The target is N-acetylglutamate synthase from Algoriphagus.

Target sequence, possibly a single domain of the protein: MKTNYNQRKFKIVQTSGAGELDSDQIFVYMQKGEILTCTYSGVGVLQGNILGKVDPSTGSLIFTYHQLNDQGELSSGICQSTPEFLDSGKIRLHEKWEWLSGKKGIGESILEEI

Starting antibody Fv, with each chain numbered sequentially: VH: QVQLQESGPGLVKPSETLSLTCTVSGFFLIGDTIHWVRQAPGKGLEWLGVIYYGETTKYNTPFTSRLTISVDTSKNQFSLKLSSVTAADTAVYYCARGGFHYIDHWGQGTLVTVSS VL: EIVLTQSPDFQSVTPKEKVTITCRASQSVTYLLHWYQQKPDQSPKLLIKHAKYLESGIPSRFSGSGSGTDFTLTINSLEAEDAATYYCQQDFGFPWTFGQGTKLEIK

The two are predicted to dock like this:
């Protein structure tokens, strides 16, 4: 079974660590082949971008992200995201991330498909 | 191929600091982690802690006051220091590589005996 | 801390038979449960990642299943070289934890 994230929408429902985004941000994932992309914004974040890849056998995601906050600061990180396939047919994403520049630390997030 | 090699003294006296080095061959890249896991003779595996590429560390709860994990990125060398050791710290110590999930490569392990 | 409890602790098994090992988590770990094999005097080796995905180079007689709190490792046709101790491990939360191990011996 191949998971396809194209035009699927996600919302942060839980987060920990030194993240910058809140729970009201909607992430619209785009996928072409195994390439995952997303452009996002939120309170405190003027713009962020995701570029990554989808493991076709598991649906797992590995992506880098970079973002500009409303104080003009740039930051980047890497995220590894694991899908949980719900009975409804929706996906819950279990994310672990690490800041690589601009900020420091690790964190975890749970996203749920809308 | 990734290879990990533990090294350090095989014998440490009680109350002293156990100090081990893990040398990682190959690249250590963003998204990589190094774990330390130990196994007392005849016992199971015990996770000690992890260091991320960005040098963030997490330690197992009983070890938070005694354990330090660090890296010298110029040498691809990782260190474990465990202070105030007792006989209960006698174990085979493994360093191991993973991502943010599971451990995919293990060192061969080194036995450390705590004895006077 | 998330406790992983394996069953059985020990099993004496016959070659060619199907062997099942279970791992129960004290709270849901979703699919973030992995299996390792440790042969005598060797380092552990990853077998199964994310509950059910076989690591590259591992024989297809090994399989995994489960989610949430209940997980199973299956060896469909046991071979002599499968005599080892098997551990489950979760990374849903810190600290990472291992099950206590299941030792398989050949009759």

Nothing here is measured: every structure and outcome is a computed prediction.

The first trial is heavy Phe100→Tyr. This CDR-H3 phenylalanine lies against the target's strands at Ile78, Gln80, Lys96, Trp97 and Glu98, and its backbone hydrogen-bonds to Gln80 and Lys96. Predicted binding is far weaker, and the starting design remains the current lead. The variant cannot be placed reliably on the target, so its contacts are unknown. One possibility is that the site offers the added hydroxyl neither room nor a partner.

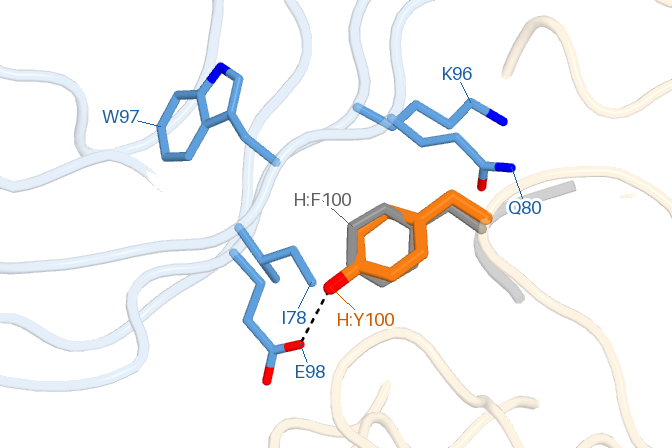
Heavy Phe100→Tyr, with the old side chain gray, the new one orange, and target Ile78, Gln80, Lys96, Trp97 and Glu98 blue. Here and below, any dashes link polar atoms that lie close in one sampled model; the discussion ignores those that don't recur across predictions.

Heavy Phe100→His replaces the same ring, which touches those same target residues, with a smaller, polar one. The variant is far inferior by the score. Again no dependable binding geometry emerges. Aromatic character alone seems insufficient, and the site may need a nonpolar ring.

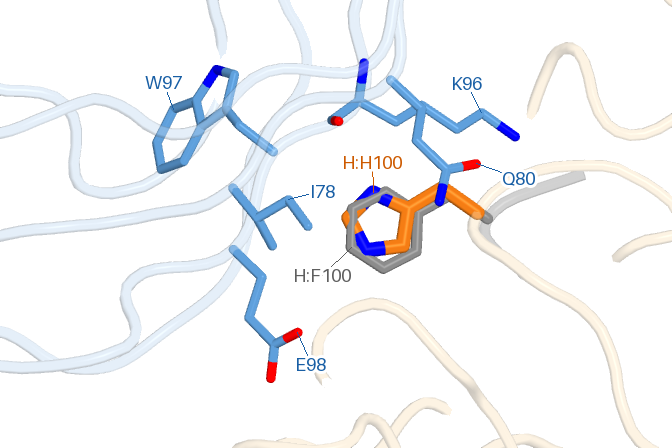
Heavy Phe100→His beside target Ile78, Gln80, Lys96, Trp97 and Glu98.

Next comes heavy Tyr53→Met + heavy Phe100→Met. Unlike the closely surrounded phenylalanine, the CDR-H2 tyrosine only grazes target Glu98 and Leu100. Predicted binding is weaker, and the modelled complex is too uncertain to interpret. The drop is smaller than with the polar rings, perhaps because methionine stays hydrophobic while losing the flat shape, though the second change clouds the comparison.

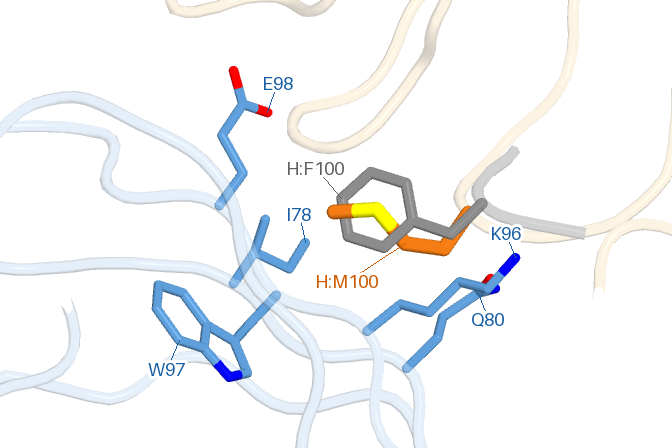
Heavy Phe100→Met among target Ile78, Gln80, Lys96, Trp97 and Glu98.

In heavy Gly54→Ser + light Phe94→Trp, the CDR-H2 glycine starts with a backbone hydrogen bond to target Glu98, and the CDR-L3 phenylalanine rests on target Ile106. The pair is superior by the score and becomes the current lead. Serine keeps the backbone bond and adds packing and a side-chain hydrogen bond to Glu98, which the backbone of heavy Tyr53 now also reaches. Tryptophan trades the Ile106 contact for a hydrogen bond to target Glu108. Both changes offer a donor to a carboxylate, so either could account for the gain.

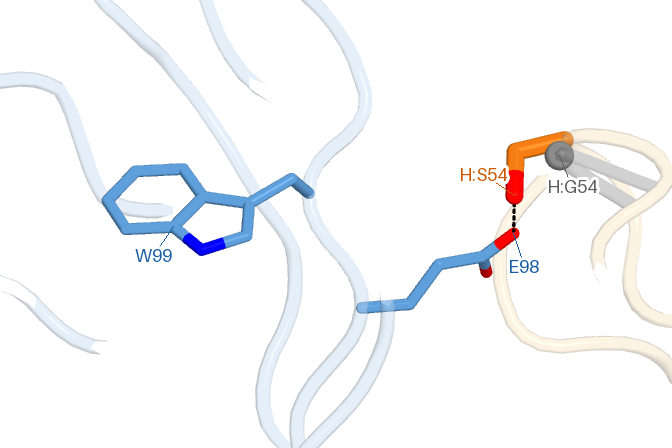
Heavy Gly54→Ser next to target Glu98 and Trp99.

Heavy Tyr52→Leu + light Thr30→Val alters a CDR-H2 ring lying across target Glu98 and Ile106, and a CDR-L1 threonine touching target His94. The result is much weaker predicted binding. Leucine retains only Glu98, while valine touches target Glu84 as well as His94. The light chain gains hydrogen bonds to target Ser57 and Lys96, but heavy Gly31 and Phe100 lose their backbone bonds to target Gln80, as does heavy Tyr53 to Glu98. This suggests that the antibody shifts at the heavy chain's expense.

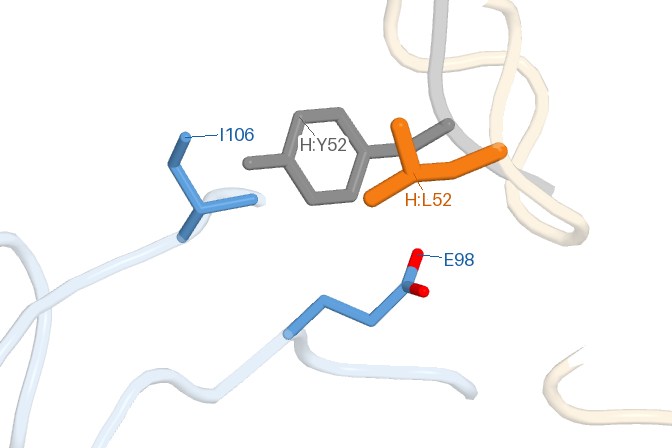
Heavy Tyr52→Leu with target Glu98 and Ile106.

Heavy Gly99→Asn adds a side chain in CDR-H3, where glycine only brushes target Gln80. Predicted binding is stronger, and the change is carried forward. Asparagine hardly touches Gln80 either, so the contacts do not explain the gain. Replacing a flexible glycine might steady the loop that presents heavy Phe100.

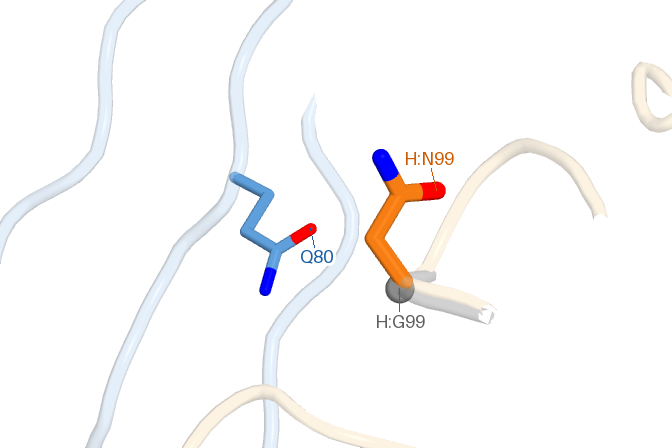
Heavy Gly99→Asn near target Gln80.

The next trial is heavy Ile30→Pro + light Asp91→Glu. The CDR-H1 isoleucine covers target Ile78 and Leu100, while the CDR-L3 aspartate holds target Lys96 through a salt bridge and a backbone hydrogen bond. By the score this variant is superior, and both changes enter the current lead. The new residues keep the same contacts, leaving the cause open. Proline may stiffen its loop, or the longer glutamate may meet the lysine more comfortably.

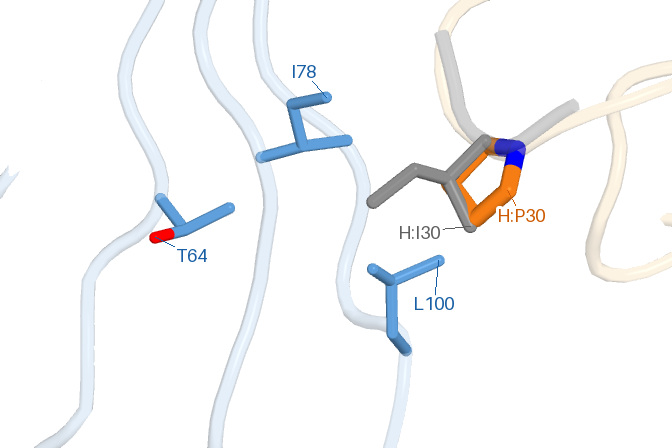
Heavy Ile30→Pro beside target Thr64, Ile78 and Leu100.

Heavy Tyr52→Leu + heavy His101→Tyr again replaces the ring over target Glu98 and Ile106. The CDR-H3 histidine hydrogen-bonds to the backbone of target Gln80 and sits against Gln80, Thr82 and Lys96. The combination is far inferior by the score. The new tyrosine keeps the Gln80 bond and adds one to the backbone of target His94, but leaves Thr82. Leucine again misses Ile106, and Glu98 loses its bond from heavy Tyr53 and its packing with heavy Ser54. Two large losses now share this leucine, which makes it suspect, although neither isolates it.

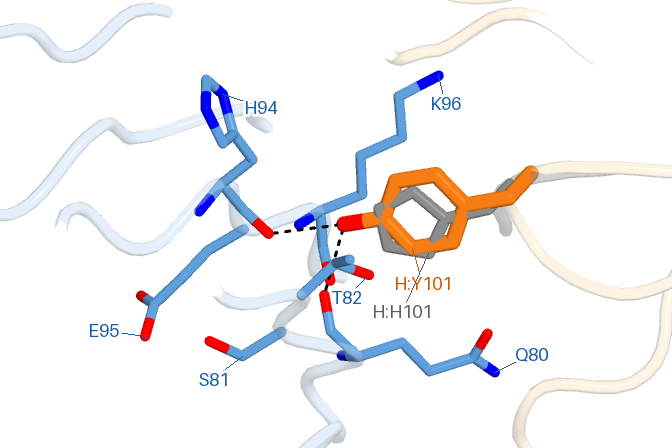
Heavy His101→Tyr among target Gln80, Thr82, His94 and Lys96.

Light Tyr31→Val shrinks a CDR-L1 residue that leans on target Glu84. Stronger predicted binding makes this the current lead. Valine still reaches Glu84, while target Thr82 gains hydrogen bonds from heavy His101 and light His50 and packing from light Leu32. Removing the bulky ring probably lets these neighbours settle closer to the strand.

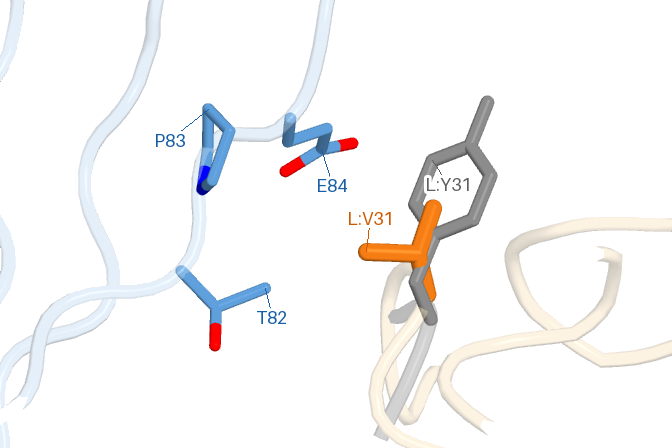
Light Tyr31→Val with target Thr82, Pro83 and Glu84.

Light Leu32→Asp + light Tyr53→Trp changes a CDR-L1 leucine touching target Thr82 and His94, and a CDR-L2 tyrosine resting on Thr58 in a target loop. Predicted binding comes out weaker. Tryptophan keeps the Thr58 contact, but aspartate only skims His94, and heavy His101 loses its bond to Thr82. Partly burying a charge may be costly here, though the tryptophan could also contribute.

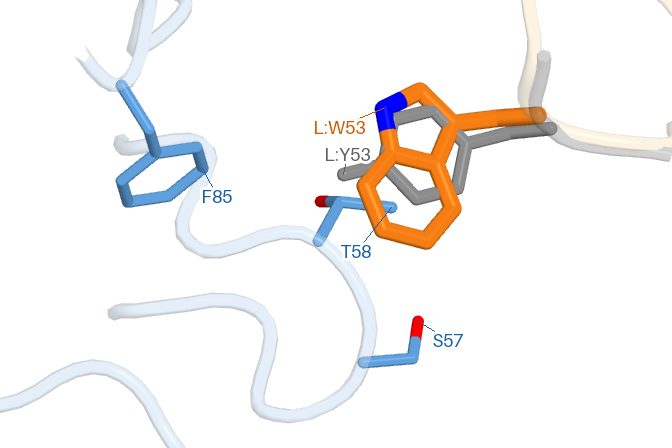
Light Tyr53→Trp near target Ser57, Thr58 and Phe85.

Heavy Tyr52→Arg + light Phe92→His replaces the tyrosine spanning target Glu98 and Ile106, along with a CDR-L3 residue that has no lasting target contact. This pair is inferior by the score. Histidine likewise makes no lasting contact. Arginine keeps both of tyrosine's partners and bonds to the backbone of target Trp97, yet Glu98 again loses the heavy Tyr53 bond and heavy Ser54 packing. The ring may therefore help position the rest of CDR-H2.

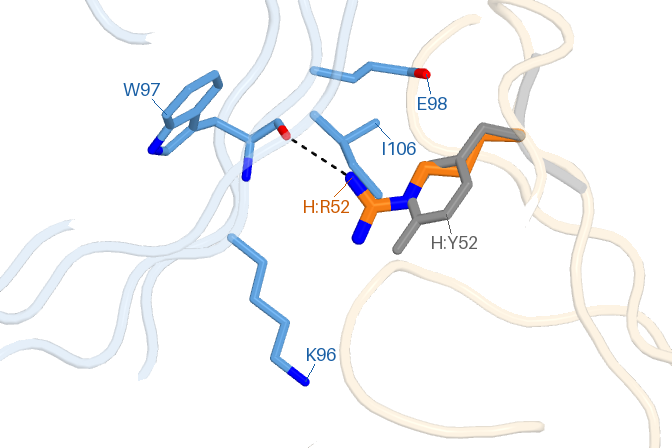
Heavy Tyr52→Arg beside target Lys96, Trp97, Glu98 and Ile106.

Heavy Ser54→Asn + heavy Phe100→Arg alters the serine bonded to target Glu98 and the ring seated among target Ile78, Gln80, Lys96, Trp97 and Glu98. Binding is predicted to be far weaker. New polar contacts nevertheless appear: asparagine bonds to the backbones of target Trp99 and Gly105, and arginine adds a hydrogen bond to Gln80 and a salt bridge to Glu98. However, arginine misses Ile78, and heavy Gly31 loses its bond to Gln80. The new bonds plausibly fail to repay the lost nonpolar packing and the cost of stripping water from arginine.

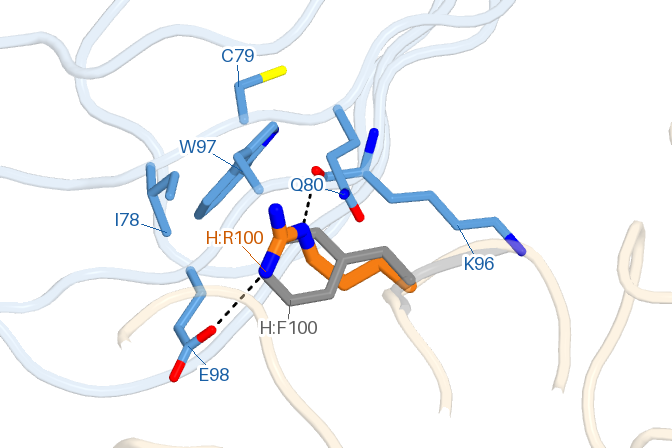
Heavy Phe100→Arg among target Ile78, Gln80, Lys96, Trp97 and Glu98.

Light Trp94→Asn removes the indole that hydrogen-bonds to target Glu108. Predicted binding is essentially unchanged, and the current lead keeps tryptophan. Asparagine finds no steady partner, but heavy Lys58 forms a salt bridge with Glu108, which may compensate.

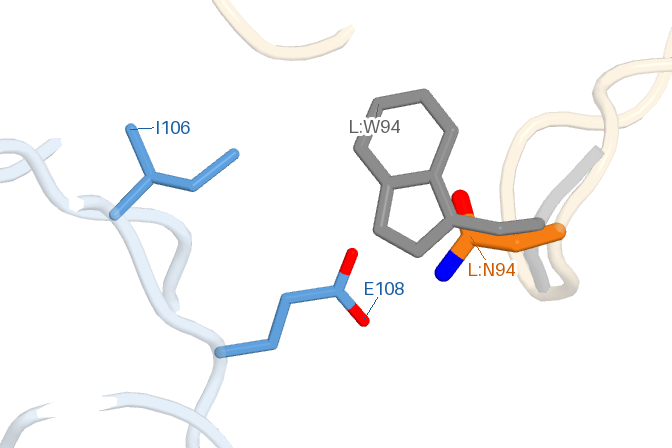
Light Trp94→Asn with target Ile106 and Glu108.

In heavy Asn99→Ser + light Tyr53→Glu, the asparagine scarcely reaches target Gln80 and the tyrosine lies on target Thr58. The variant is about level by the score and is not adopted. Both new residues reproduce the old contacts. Unless opposing effects cancel, both positions appear tolerant, and serine may restrain CDR-H3 much as asparagine could.

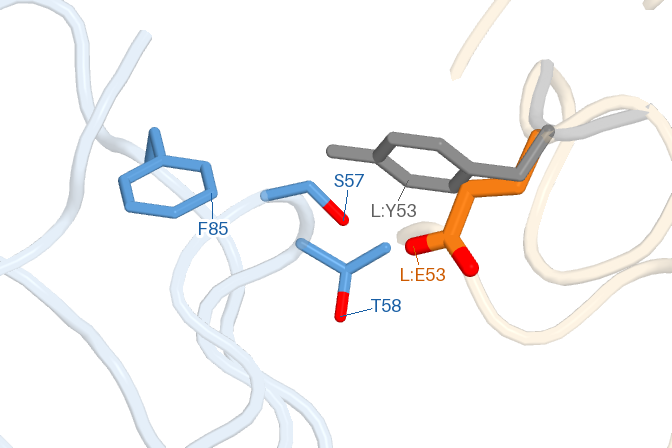
Light Tyr53→Glu near target Ser57, Thr58 and Phe85.

Light Glu91→Leu + light Trp94→Arg replaces the salt-bridge partner of target Lys96 and the hydrogen-bond donor to target Glu108. Against the current lead, predicted binding is weaker. Arginine forms a salt bridge with Glu108, while leucine keeps only the backbone bond to Lys96. Since light position 94 tolerates asparagine, the lost charge pair at Lys96 is the likelier cause, though arginine is not tested alone.

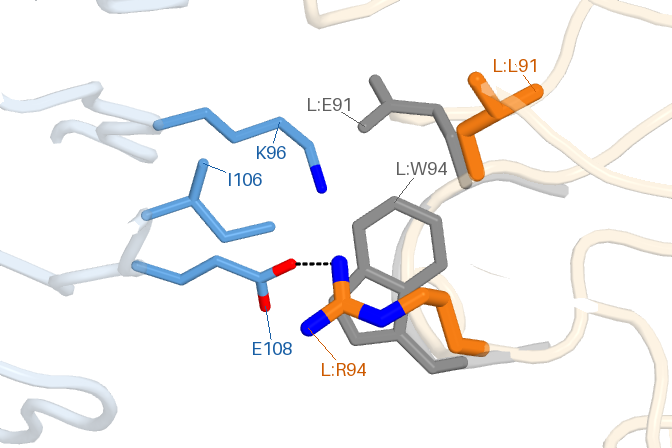
Light Glu91→Leu + light Trp94→Arg with target Lys96, Ile106 and Glu108.

Light Leu32→His puts a polar ring where leucine meets target Thr82 and His94. It proves inferior by the score. Histidine touches and hydrogen-bonds to His94 but gives up Thr82. Heavy Phe100 gains a backbone bond to target Lys96, while heavy His101 loses its packing against target Gln80. The rigid ring may be disturbing the neighbouring CDR-H3.

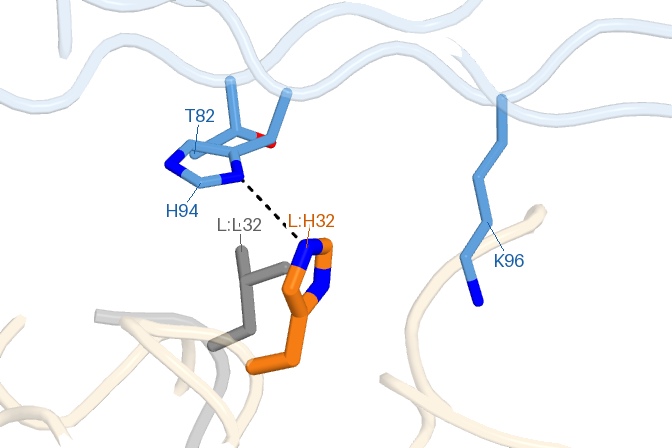
Light Leu32→His beside target Thr82, His94 and Lys96.

Light Leu32→Ser swaps that same leucine, on target Thr82 and His94, for a small neutral residue. Predicted binding is about the same, and leucine stays. Serine makes no persistent contact, and heavy His101 loses its bond to Thr82. Those contacts thus seem dispensable, so the earlier losses with aspartate and histidine more likely reflect what was introduced than what was removed.

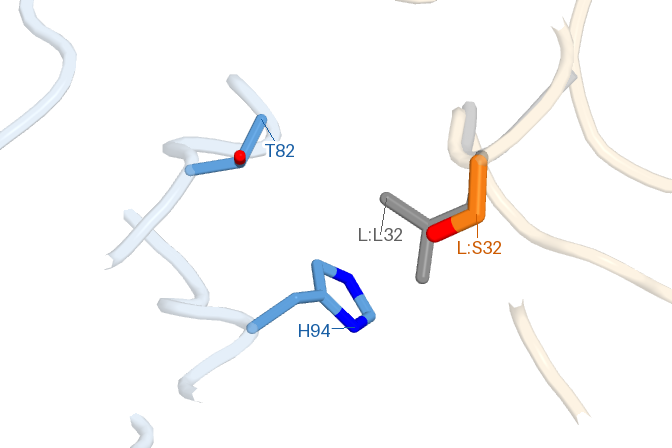
Light Leu32→Ser with target Thr82 and His94.

Heavy Tyr53→Arg changes a residue that bonds to target Glu98 through its backbone. The two designs are comparable by the score, and the current lead stands. Arginine only grazes Glu98, forming no salt bridge despite its charge, and the backbone bond disappears. Losing that bond is therefore unlikely by itself to explain the results at heavy position 52.

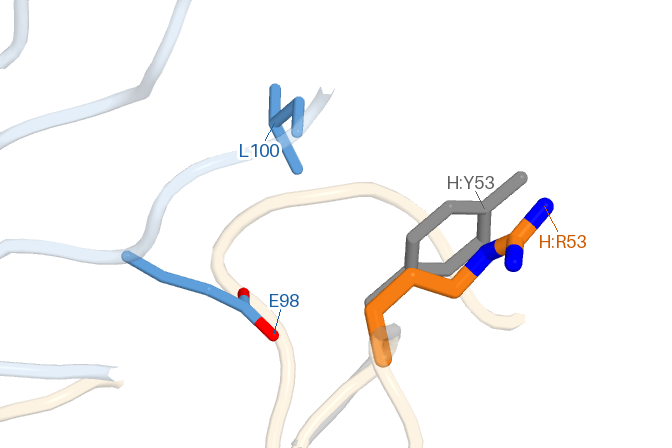
Heavy Tyr53→Arg near target Glu98 and Leu100.

The best design overall carries heavy Ile30→Pro + Gly54→Ser + Gly99→Asn and light Tyr31→Val + Asp91→Glu + Phe94→Trp. It is far superior to the start by the score, and its interface is modelled with confidence.

Its sequence: VH: QVQLQESGPGLVKPSETLSLTCTVSGFFLPGDTIHWVRQAPGKGLEWLGVIYYSETTKYNTPFTSRLTISVDTSKNQFSLKLSSVTAADTAVYYCARGNFHYIDHWGQGTLVTVSS VL: EIVLTQSPDFQSVTPKEKVTITCRASQSVTVLLHWYQQKPDQSPKLLIKHAKYLESGIPSRFSGSGSGTDFTLTINSLEAEDAATYYCQQEFGWPWTFGQGTKLEIK

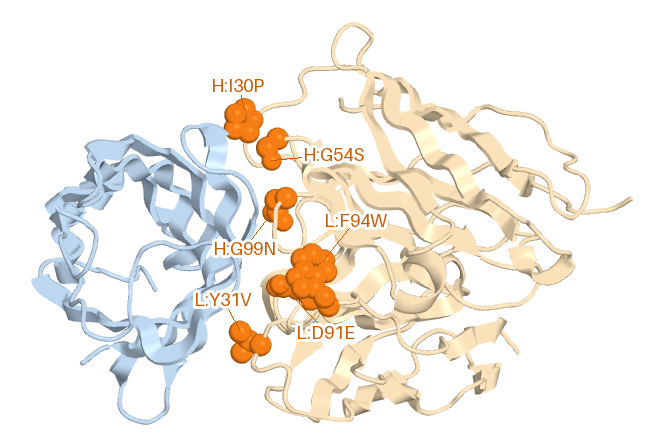
The whole final complex, with the target pale blue, the binder pale orange, and side chains that differ from the start as orange spheres.

Against this target, the predictions favor a nonpolar centre with well-placed polar partners around it. Heavy position 100 calls for phenylalanine, lying across target Ile78, Gln80 and Lys96 to Glu98. Heavy position 52 appears to prefer tyrosine over target Glu98 and Ile106, although it is only tested in pairs. A nonpolar residue such as proline at heavy 30 covers target Ile78 and Leu100. Around this centre, the favored design offers a small donor at heavy 54 to target Glu98, histidine at heavy 101 to target Gln80 and Thr82, and an acid at light 91 to target Lys96.

The predictions also prefer valine to tyrosine at light 31 and asparagine to glycine at heavy 99, while allowing some latitude at heavy 53, light 53 and light 94. They count against polar or charged replacements for heavy Phe100 and against histidine at light 32. Less certainly, they disfavor aspartate at light 32 and removal of the acid at light 91. Extra hydrogen bonds and salt bridges do not rescue predicted binding in the variants that give up the central rings.